This site on the Knr4/Smi1-like domain-containing protein of Flavonifractor plautii poses a problem of mixed chemistry. The target's hydrophobic Phe16, Val19 and Trp20 share a loop-rich surface with the acids Glu61, Asp63, Asp79 and Asp94. Shielding hydrophobic groups from water is generally favorable, whereas burying a charge without a partner is costly.

Target sequence: MYAEALKPITDTMRKFPGVWDLPDAAGADKIKRLTIEVRTALNLTLPDEYIKFLKECDGLEFDGYIIYGTDHFLENQADYEDIAKQHIIFAEYDTGWFCMKKSDGSFWELDKPSGQEMQQFLCAGDMIRYILSSAVN

Starting minibinder, 90 residues: MSKAELIKILAEALRERLSGKKTEIPLTPSQRESFKKLADLIDEYLETGGDEGFDLSDYKTERYLRALFHQFKQEGDDALMDIVAAVFNQ

Modelled complex:
Amino acid sequence: MYAEALKPITDTMRKFPGVWDLPDAAGADKIKRLTIEVRTALNLTLPDEYIKFLKECDGLEFDGYIIYGTDHFLENQADYEDIAKQHIIFAEYDTGWFCMKKSDGSFWELDKPSGQEMQQFLCAGDMIRYILSSAVN
Amino acid sequence: MSKAELIKILAEALRERLSGKKTEIPLTPSQRESFKKLADLIDEYLETGGDEGFDLSDYKTERYLRALFHQFKQEGDDALMDIVAAVFNQ
């Protein structure tokens, strides 16, 4: 699902070994644990297309962009309390957050730090592919 | 070069960018916050002789250091990029 979008990123990572490395795919146990944690703490179900991303790599940190993995997912929410009141945050960069709105499940890029809605995505997959494309440009 | 020597070089580079003396690329508020936190961790590390502060097993410390690498890459500063890479590969 994300292999084509990840290829330019992995090609660039080879130039800077040790600084950026592609995480391994999340195992079934980590995904199950995260699913339970999010359901318990946030009363929400993770989007299928985000779970599919985790099955290809367990988060990503590359060139100013961070897509959250199974580790520290709730801690990342806690870092942004005002935004996390109304959103589940999946990714960030220095001037934005990428989120799902809790009230209706819609996907947004928000301006950092104002929280202003900057653009809407049709689904989690389109949001994640936009992030991956933006990180290499 | 030792880890402490590499980190001292990064500390000076951080201070220059936080002070505004050396930047063609201004820091965003988020970058400034990350660099301040990294500088605090480095100061503690150097002050305690390497016992506390800067610790790459902490995911926040890694994240701050990658933010600094990203800034050096935007500036085209290959030497400072190499310093960061050397710290990660210690």

All structures and effects on binding described here come from computation, with none measured in a laboratory. Each trial mutates the parent, meaning the best binder so far, and only an improvement is carried forward.

## Trial 1: K60G+F88V

Binder Lys60, in helix 3, forms a salt bridge with target Asp79, while Phe88, in helix 4, rests against target Gly18 and Val19. Is K60G+F88V an upgrade over the parent for binding?

Prediction: No, it is modelled as a large downgrade, with no reliable bound arrangement. The lost charge, the smaller hydrophobic side chain and glycine's tendency to loosen helices could all contribute.

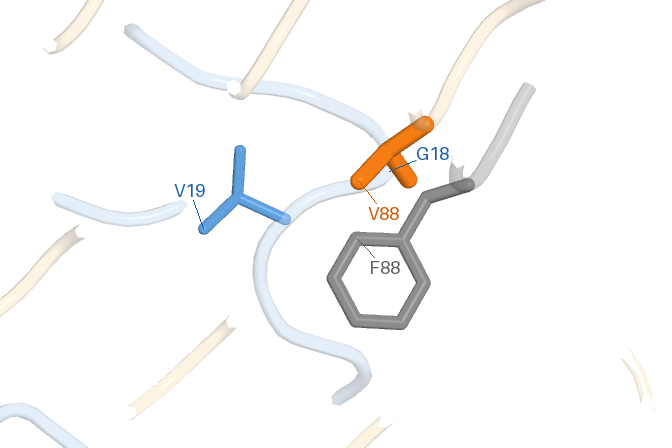
F88V beside target Gly18 and Val19, with the old side chain gray, the new one orange and target residues blue. Here and below, any dashes link polar atoms that lie close in one sampled model; the text follows the consensus of the predictions, so the two can differ.

## Trial 2: Q31L+A85R

Binder Gln31, in helix 2, lies against target Asp94, and Ala85, in helix 4, grazes target Val19. How would you characterise the binding outcome of Q31L+A85R?

Prediction: Computed binding is about unchanged, so the parent stays. Leu31 has no lasting target contact, while Arg85 settles against target Val19. A loss and a gain may cancel, or neither may matter much.

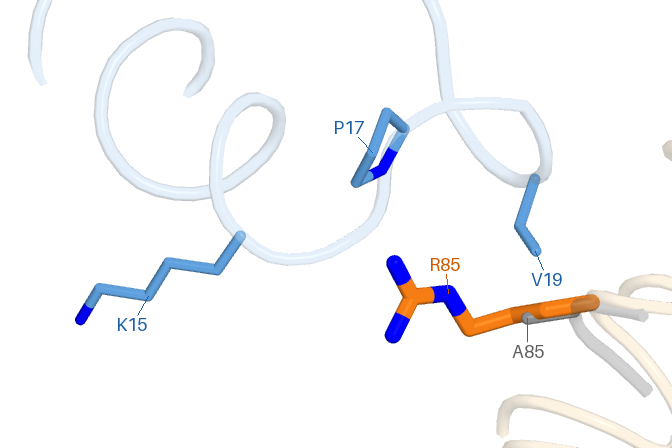
A85R with target Lys15, Pro17 and Val19.

## Trial 3: R63Q+R66Y

In binder helix 3, Arg63 and Arg66 both form salt bridges with target Glu61. Arg63 also touches target Ile66 and hydrogen-bonds to Asn76; Arg66 touches target Trp20 and hydrogen-bonds to the Val19 backbone. True or false: R63Q+R66Y weakens binding?

Prediction: True, it is expected to become much weaker. The model cannot place the binder with confidence, plausibly because two neutral replacements leave target Glu61 without its positive partners.

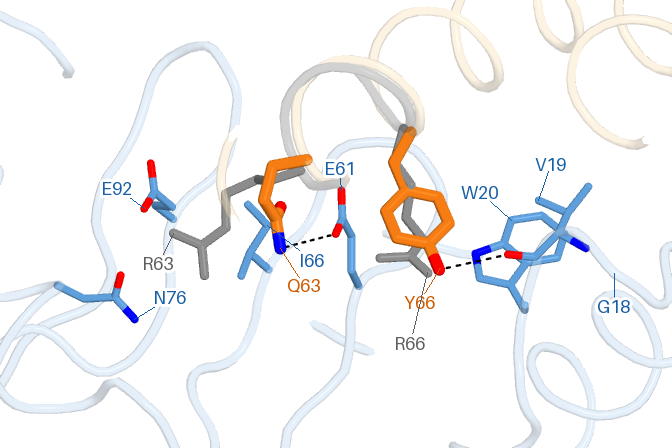
R63Q+R66Y among target Val19, Trp20, Glu61, Ile66 and Asn76.

## Trial 4: Y59D+R66S

Binder Tyr59, in helix 3, leans on target His72, and Arg66 reaches target Val19, Trp20 and Glu61. Would Y59D+R66S disrupt binding?

Prediction: Yes, modelled binding is severely disrupted, and no convincing complex emerges. Serine is probably too short to replace arginine, while aspartate brings negative charge toward an acidic surface.

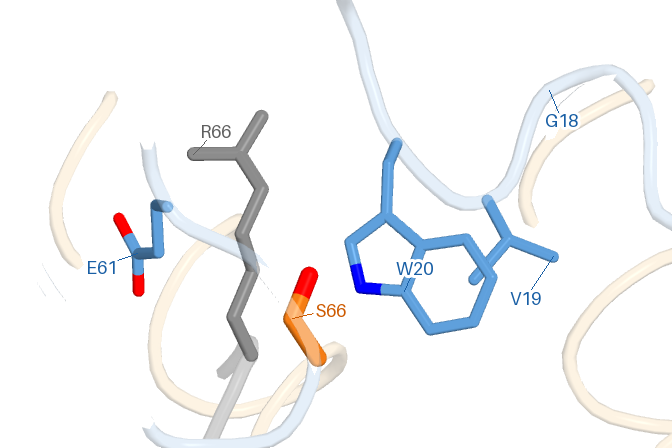
R66S with target Gly18, Val19, Trp20 and Glu61.

## Trial 5: S30L+Y59F

Binder Ser30, in helix 2, touches target Asp94, and Tyr59 meets target His72. Is S30L+Y59F a gain-of-affinity change?

Prediction: No, predicted affinity drops sharply. Leu30 now touches target Lys112, while Phe59 keeps target His72 and adds Glu75. These contacts do not explain so large a drop, although losing hydroxyl groups in polar surroundings may play a part.

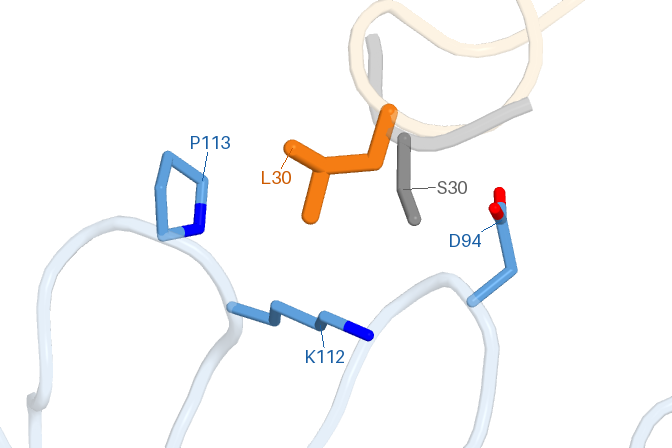
S30L near target Asp94, Lys112 and Pro113.

## Trial 6: R66E+F69L

Binder Arg66 pairs with target Glu61, and Phe69, in helix 3, nestles against target Phe16, Val19 and Trp20. Is R66E+F69L an upgrade over the parent?

Prediction: No, it is a steep computed downgrade, leaving the binder's placement uncertain. Glutamate probably repels target Glu61, and leucine may cover the hydrophobic patch less fully than a ring.

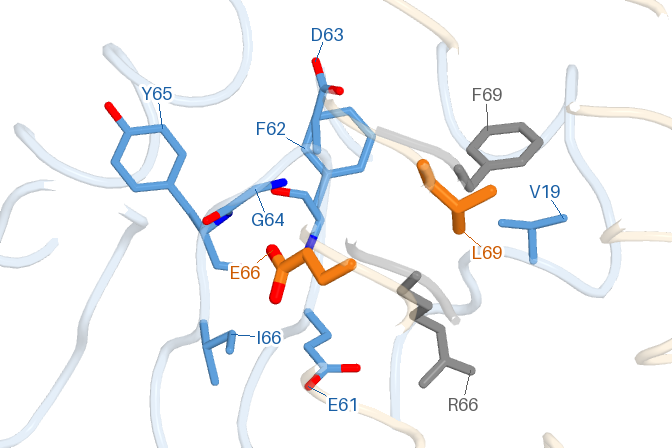
R66E+F69L overlaid on the parent's pose, near target Val19, Glu61 and Asp63.

## Trial 7: Y59K+A79S

Binder Tyr59 contacts target His72, whereas Ala79, in helix 4, has no regular target partner. How would you characterise binding after Y59K+A79S?

Prediction: Modelled binding is greatly impaired. Neither new residue holds a target contact. Binder Thr28 gains a hydrogen bond to target Asp94, but the binder-to-target links Gln31–Asp94, Lys60–Asp79 and Arg63–Asn76 disappear, and binder Glu62 approaches the like-charged target Asp21. The tyrosine may help seat helix 3, though its effect is not isolated.

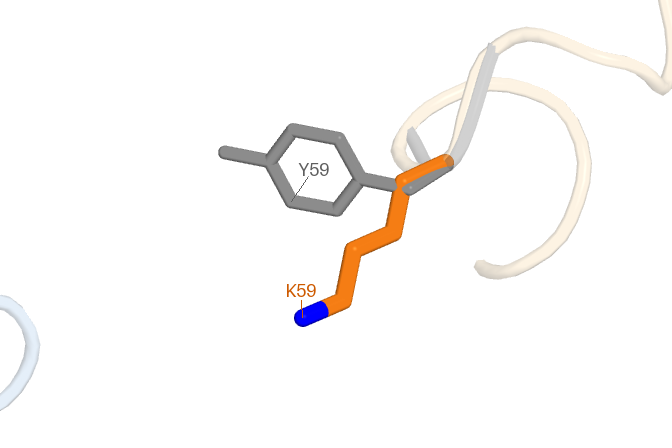
Y59K with the parent overlaid on the new pose and no target residue near enough to draw.

## Trial 8: Y59Q+F69L

Binder Tyr59 lies against target His72, and Phe69 against the target's hydrophobic patch. True or false: Y59Q+F69L makes a weaker binder?

Prediction: True, predicted binding is far weaker, with no dependable bound position. Both mutations remove aromatic rings, which may deprive helix 3 of two broad supports.

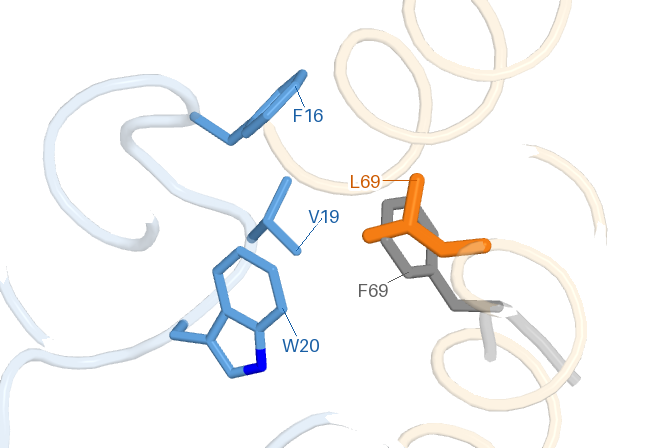
F69L beside target Phe16, Val19 and Trp20.

## Trial 9: K73A+N89Q

Binder Lys73, in helix 3, lies along target Phe16 and Trp20 and forms a salt bridge with target Asp63. Binder Asn89, in helix 4, hydrogen-bonds to the target's Pro17 backbone. Would K73A+N89Q disrupt binding?

Prediction: Yes, major disruption is expected. Ala73 loses steady contact, Gln89 only brushes target Pro17, and binder Thr28 leaves target Thr95. Lysine probably suits this spot by offering both a hydrocarbon stem and a charged tip, but the lost hydrogen bond could also matter.

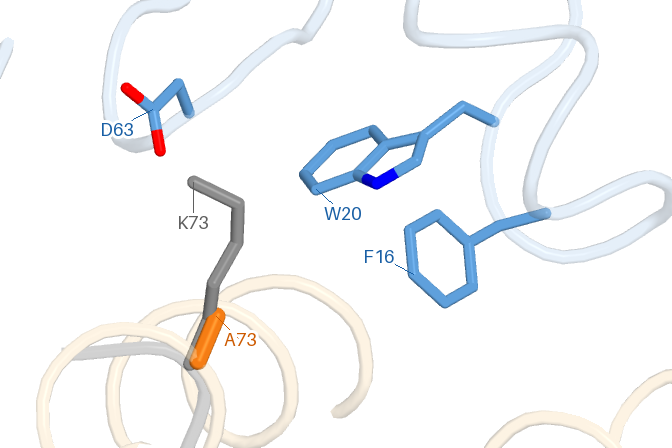
K73A with target Phe16, Trp20 and Asp63.

## Trial 10: Y59V+K60F

Binder Tyr59 and Lys60 engage target His72 and Asp79, respectively. Is Y59V+K60F a gain-of-affinity change?

Prediction: No, it greatly reduces computed affinity. Neither replacement keeps a target contact, and the binder shifts. Its Thr28 leaves target Thr95, and its Ser30 and Gln31 leave target Asp94. New contacts with target Lys15, Phe16 and Val136 apparently fail to compensate.

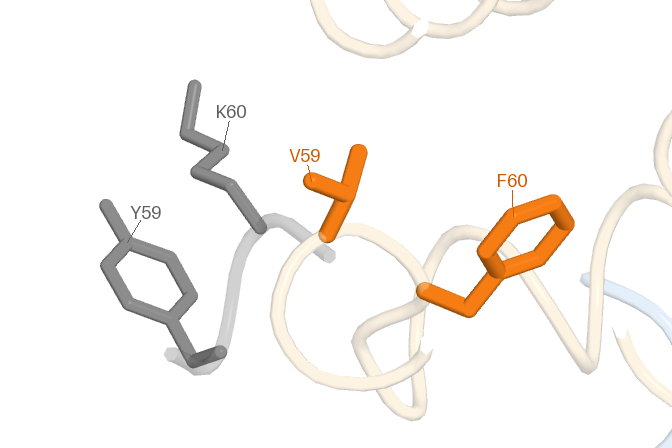
Y59V+K60F with the parent overlaid on the new pose and no target residue within drawing range.

## Trial 11: R63Y+K73E

Binder Arg63 and Lys73 form salt bridges with target Glu61 and Asp63, respectively. Is R63Y+K73E an upgrade for binding?

Prediction: No, a large downgrade is predicted, and the complex is poorly defined. Tyrosine cannot supply arginine's charge, and glutamate likely repels the acid that lysine attracts.

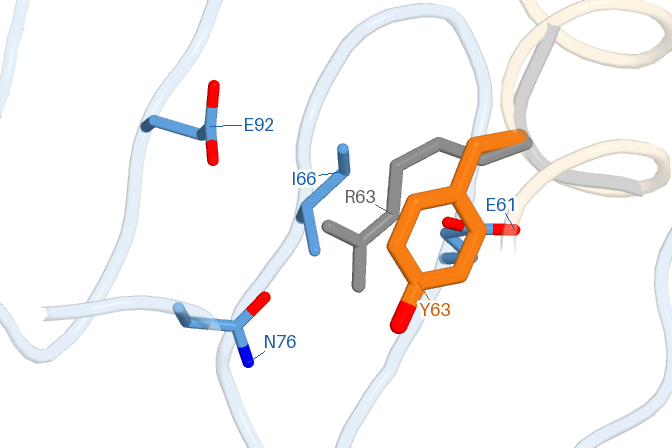
R63Y overlaid on the parent's pose, with target Glu61, Ile66, Asn76 and Glu92.

## Trial 12: S30R+Y59N

Binder Ser30 sits against target Asp94, and Tyr59 against target His72. How would you characterise the outcome of S30R+Y59N?

Prediction: Expected binding is badly impaired, with no trustworthy placement. Although arginine complements an acid in charge, it may be too bulky here; alternatively, losing the tyrosine ring may account for the decline.

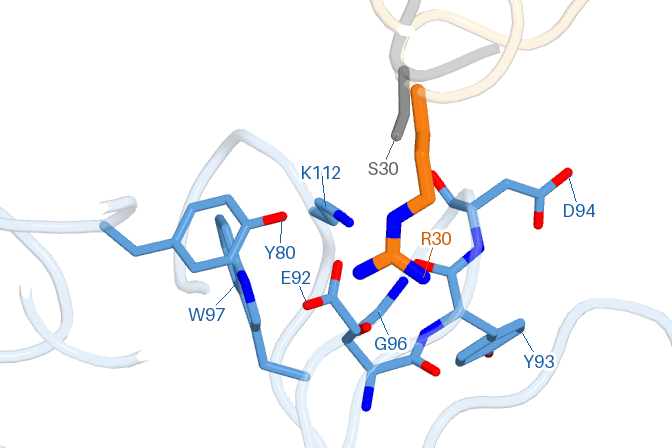
S30R overlaid on the parent's pose, near target Tyr93, Asp94, Trp97 and Lys112.

## Trial 13: R66E+F69Y

Binder Arg66 pairs with target Glu61, and Phe69 covers target Phe16, Val19 and Trp20. True or false: R66E+F69Y weakens binding?

Prediction: True, modelled binding is much weaker, and the bound geometry is unresolved. R66E fares poorly alongside either leucine or tyrosine, which suggests charge repulsion, although both replacements for Phe69 could be harmful too.

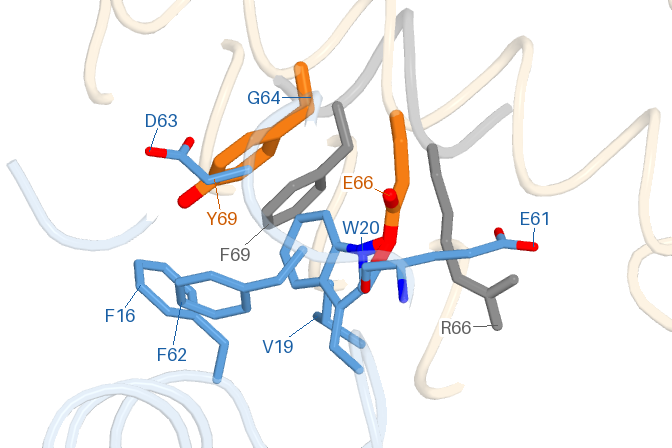
R66E+F69Y among target Phe16, Val19, Trp20, Glu61 and Asp63.

## Trial 14: R66V+F69S

Binder Arg66 and Phe69 both contact target Val19 and Trp20. Would R66V+F69S disrupt binding?

Prediction: Yes, computed binding suffers heavily, and no credible arrangement is found. No negative charge is added here, so the likely causes are the missing salt bridge to target Glu61 and poorer coverage of the hydrophobic patch.

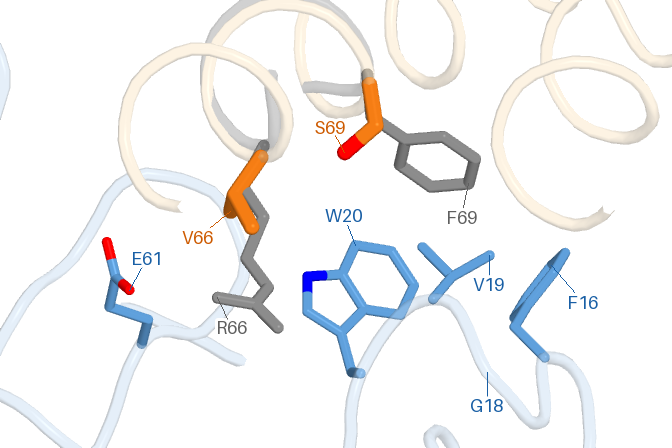
R66V+F69S with target Phe16, Gly18, Val19, Trp20 and Glu61.

## Trial 15: F69E+K73L

Binder Phe69 and Lys73 share target Phe16 and Trp20, and the lysine also pairs with target Asp63. Is F69E+K73L a gain-of-affinity change?

Prediction: No, predicted affinity falls steeply, without a clear bound position. The chemistry seems mismatched at both places: a charge would face hydrophobic groups, and a hydrocarbon would face an acid.

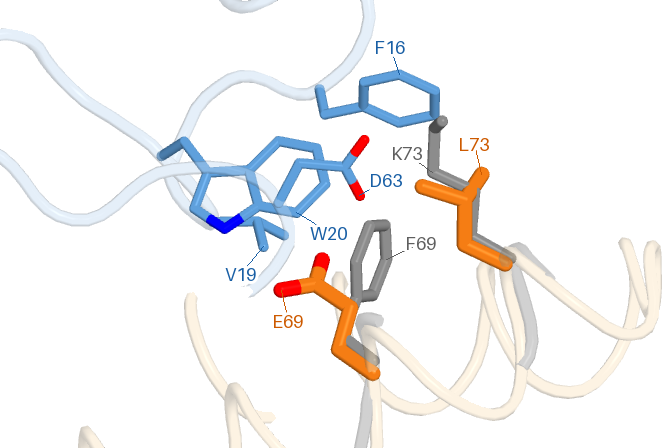
F69E+K73L overlaid on the parent's pose, with target Phe16, Val19, Trp20 and Asp63.

## Trial 16: Q74K+A85Q

Binder Gln74, in helix 3, has no consistent target contact, and Ala85 just reaches target Val19. Is Q74K+A85Q an upgrade over the parent?

Prediction: Yes, it is a modelled upgrade, and both mutations pass into the new parent. Lys74 lightly touches target Asp94, while Gln85 rests on target Val19 and hydrogen-bonds to the Pro17 backbone. Binder Thr28 loses contact with target Thr95. The added hydrogen bond, the positive charge near an acid, or both may explain the gain.

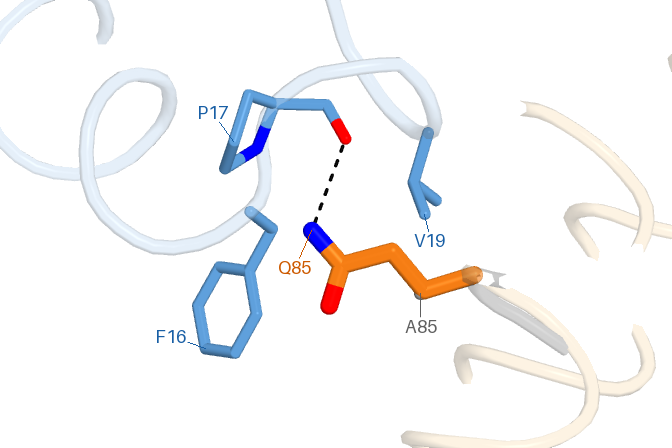
A85Q beside target Phe16, Pro17 and Val19.

## Trial 17: R63L+K74T

In this parent, binder Arg63 touches target Glu61 and Ile66 and hydrogen-bonds to Asn76, while binder Lys74 grazes target Asp94. How would you characterise binding after R63L+K74T?

Prediction: Computed binding is strongly impaired. Leu63 still touches target Glu61 and Ile66 but lacks the hydrogen bond, Thr74 has no stable partner, and binder Ser30 loses its hydrogen bond and packing with target Lys112. Nonpolar contact seems a poor substitute for the charges and hydrogen bonds lost.

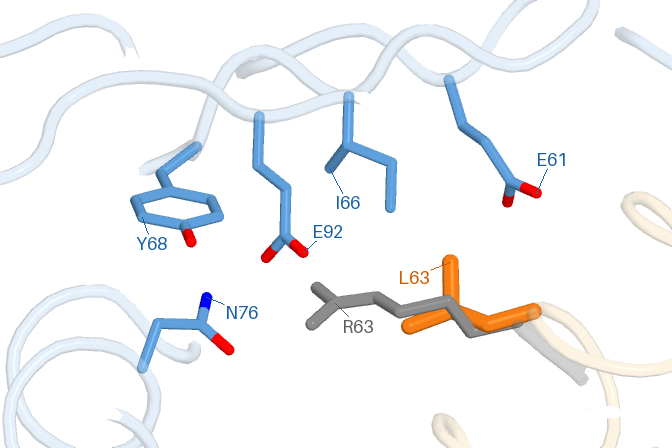
R63L with target Glu61, Ile66, Tyr68, Asn76 and Glu92.

## Trial 18: S34T+A67Q

Neither binder Ser34, in helix 2, nor Ala67, in helix 3, consistently touches the target. True or false: S34T+A67Q makes a weaker binder?

Prediction: False, it is predicted to bind more strongly and becomes the parent. Thr34 makes no steady contact, and Gln67 only skims target Gly64 and Ile66. Binder His70 gains contact with target Tyr93, while binder Arg66 loses its packing against target Glu61 but keeps the salt bridge. The mutations' own contacts explain little, so the benefit may be indirect.

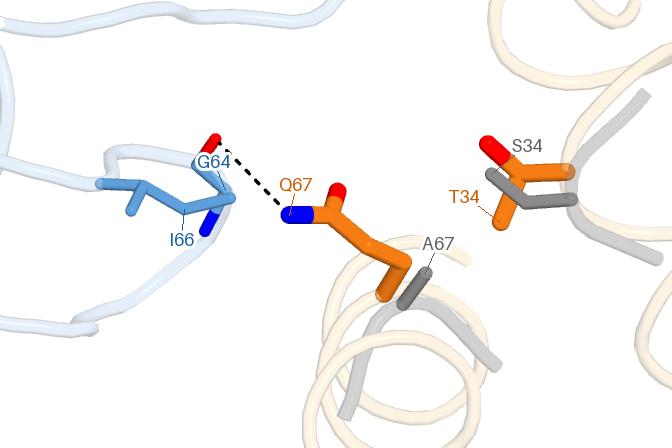
S34T+A67Q with target Gly64 and Ile66.

## Trial 19: R63D+F69M

Binder Arg63 engages target Glu61, Ile66 and Asn76, and Phe69 sits on the target's hydrophobic patch. Would R63D+F69M disrupt binding?

Prediction: Yes, severe disruption is expected, and the binder cannot be placed reliably. Aspartate probably repels target Glu61, and flexible methionine may fit the patch less well than a flat ring.

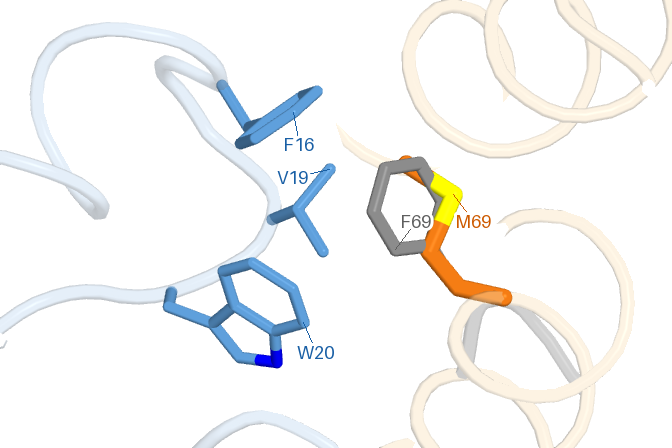
F69M overlaid on the parent's pose, with target Phe16, Val19 and Trp20.

## The final design and its lessons

The best design carries S34T+A67Q+Q74K+A85Q. It is predicted to bind better than the start, and its interface is modelled with confidence.

Final sequence: MSKAELIKILAEALRERLSGKKTEIPLTPSQRETFKKLADLIDEYLETGGDEGFDLSDYKTERYLRQLFHQFKKEGDDALMDIVQAVFNQ

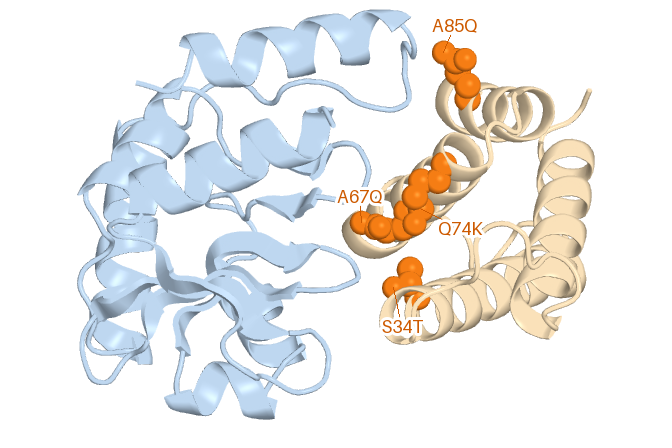
The final complex, with the target pale blue, the binder pale orange and side chains that differ from the start as orange spheres.

The predictions favor a binder whose helix 3 meets the target's acids with long, positive side chains. Binder Lys60 pairs with target Asp79, Arg63 and Arg66 with target Glu61, Lys73 with target Asp63 and, in the final complex, Lys74 with target Asp94. Among these charges sit rings: binder Phe69 on target Phe16, Val19 and Trp20, and binder Tyr59 on target His72. Binder His70, never mutated, hydrogen-bonds to target Asp63 and Tyr93.

On the flanks, the favored design combines hydrogen bonds with hydrophobic cover. Binder Ser30 and Gln31 bond to target Lys112 and Asp94, respectively, and binder Gln85 and Asn89 to the target's Pro17 backbone. Binder Met81 and Phe88 help shield the hydrophobic patch.

Because every trial changes two residues, the needs of single positions remain inferences. The predictions argue against neutralising or reversing the positive charges of helix 3, replacing Tyr59 or Phe69 even conservatively, and counting on hydrophobic swaps to improve polar contacts. They favor keeping that core and adding polar or positive side chains at nearby positions that make little contact with the target.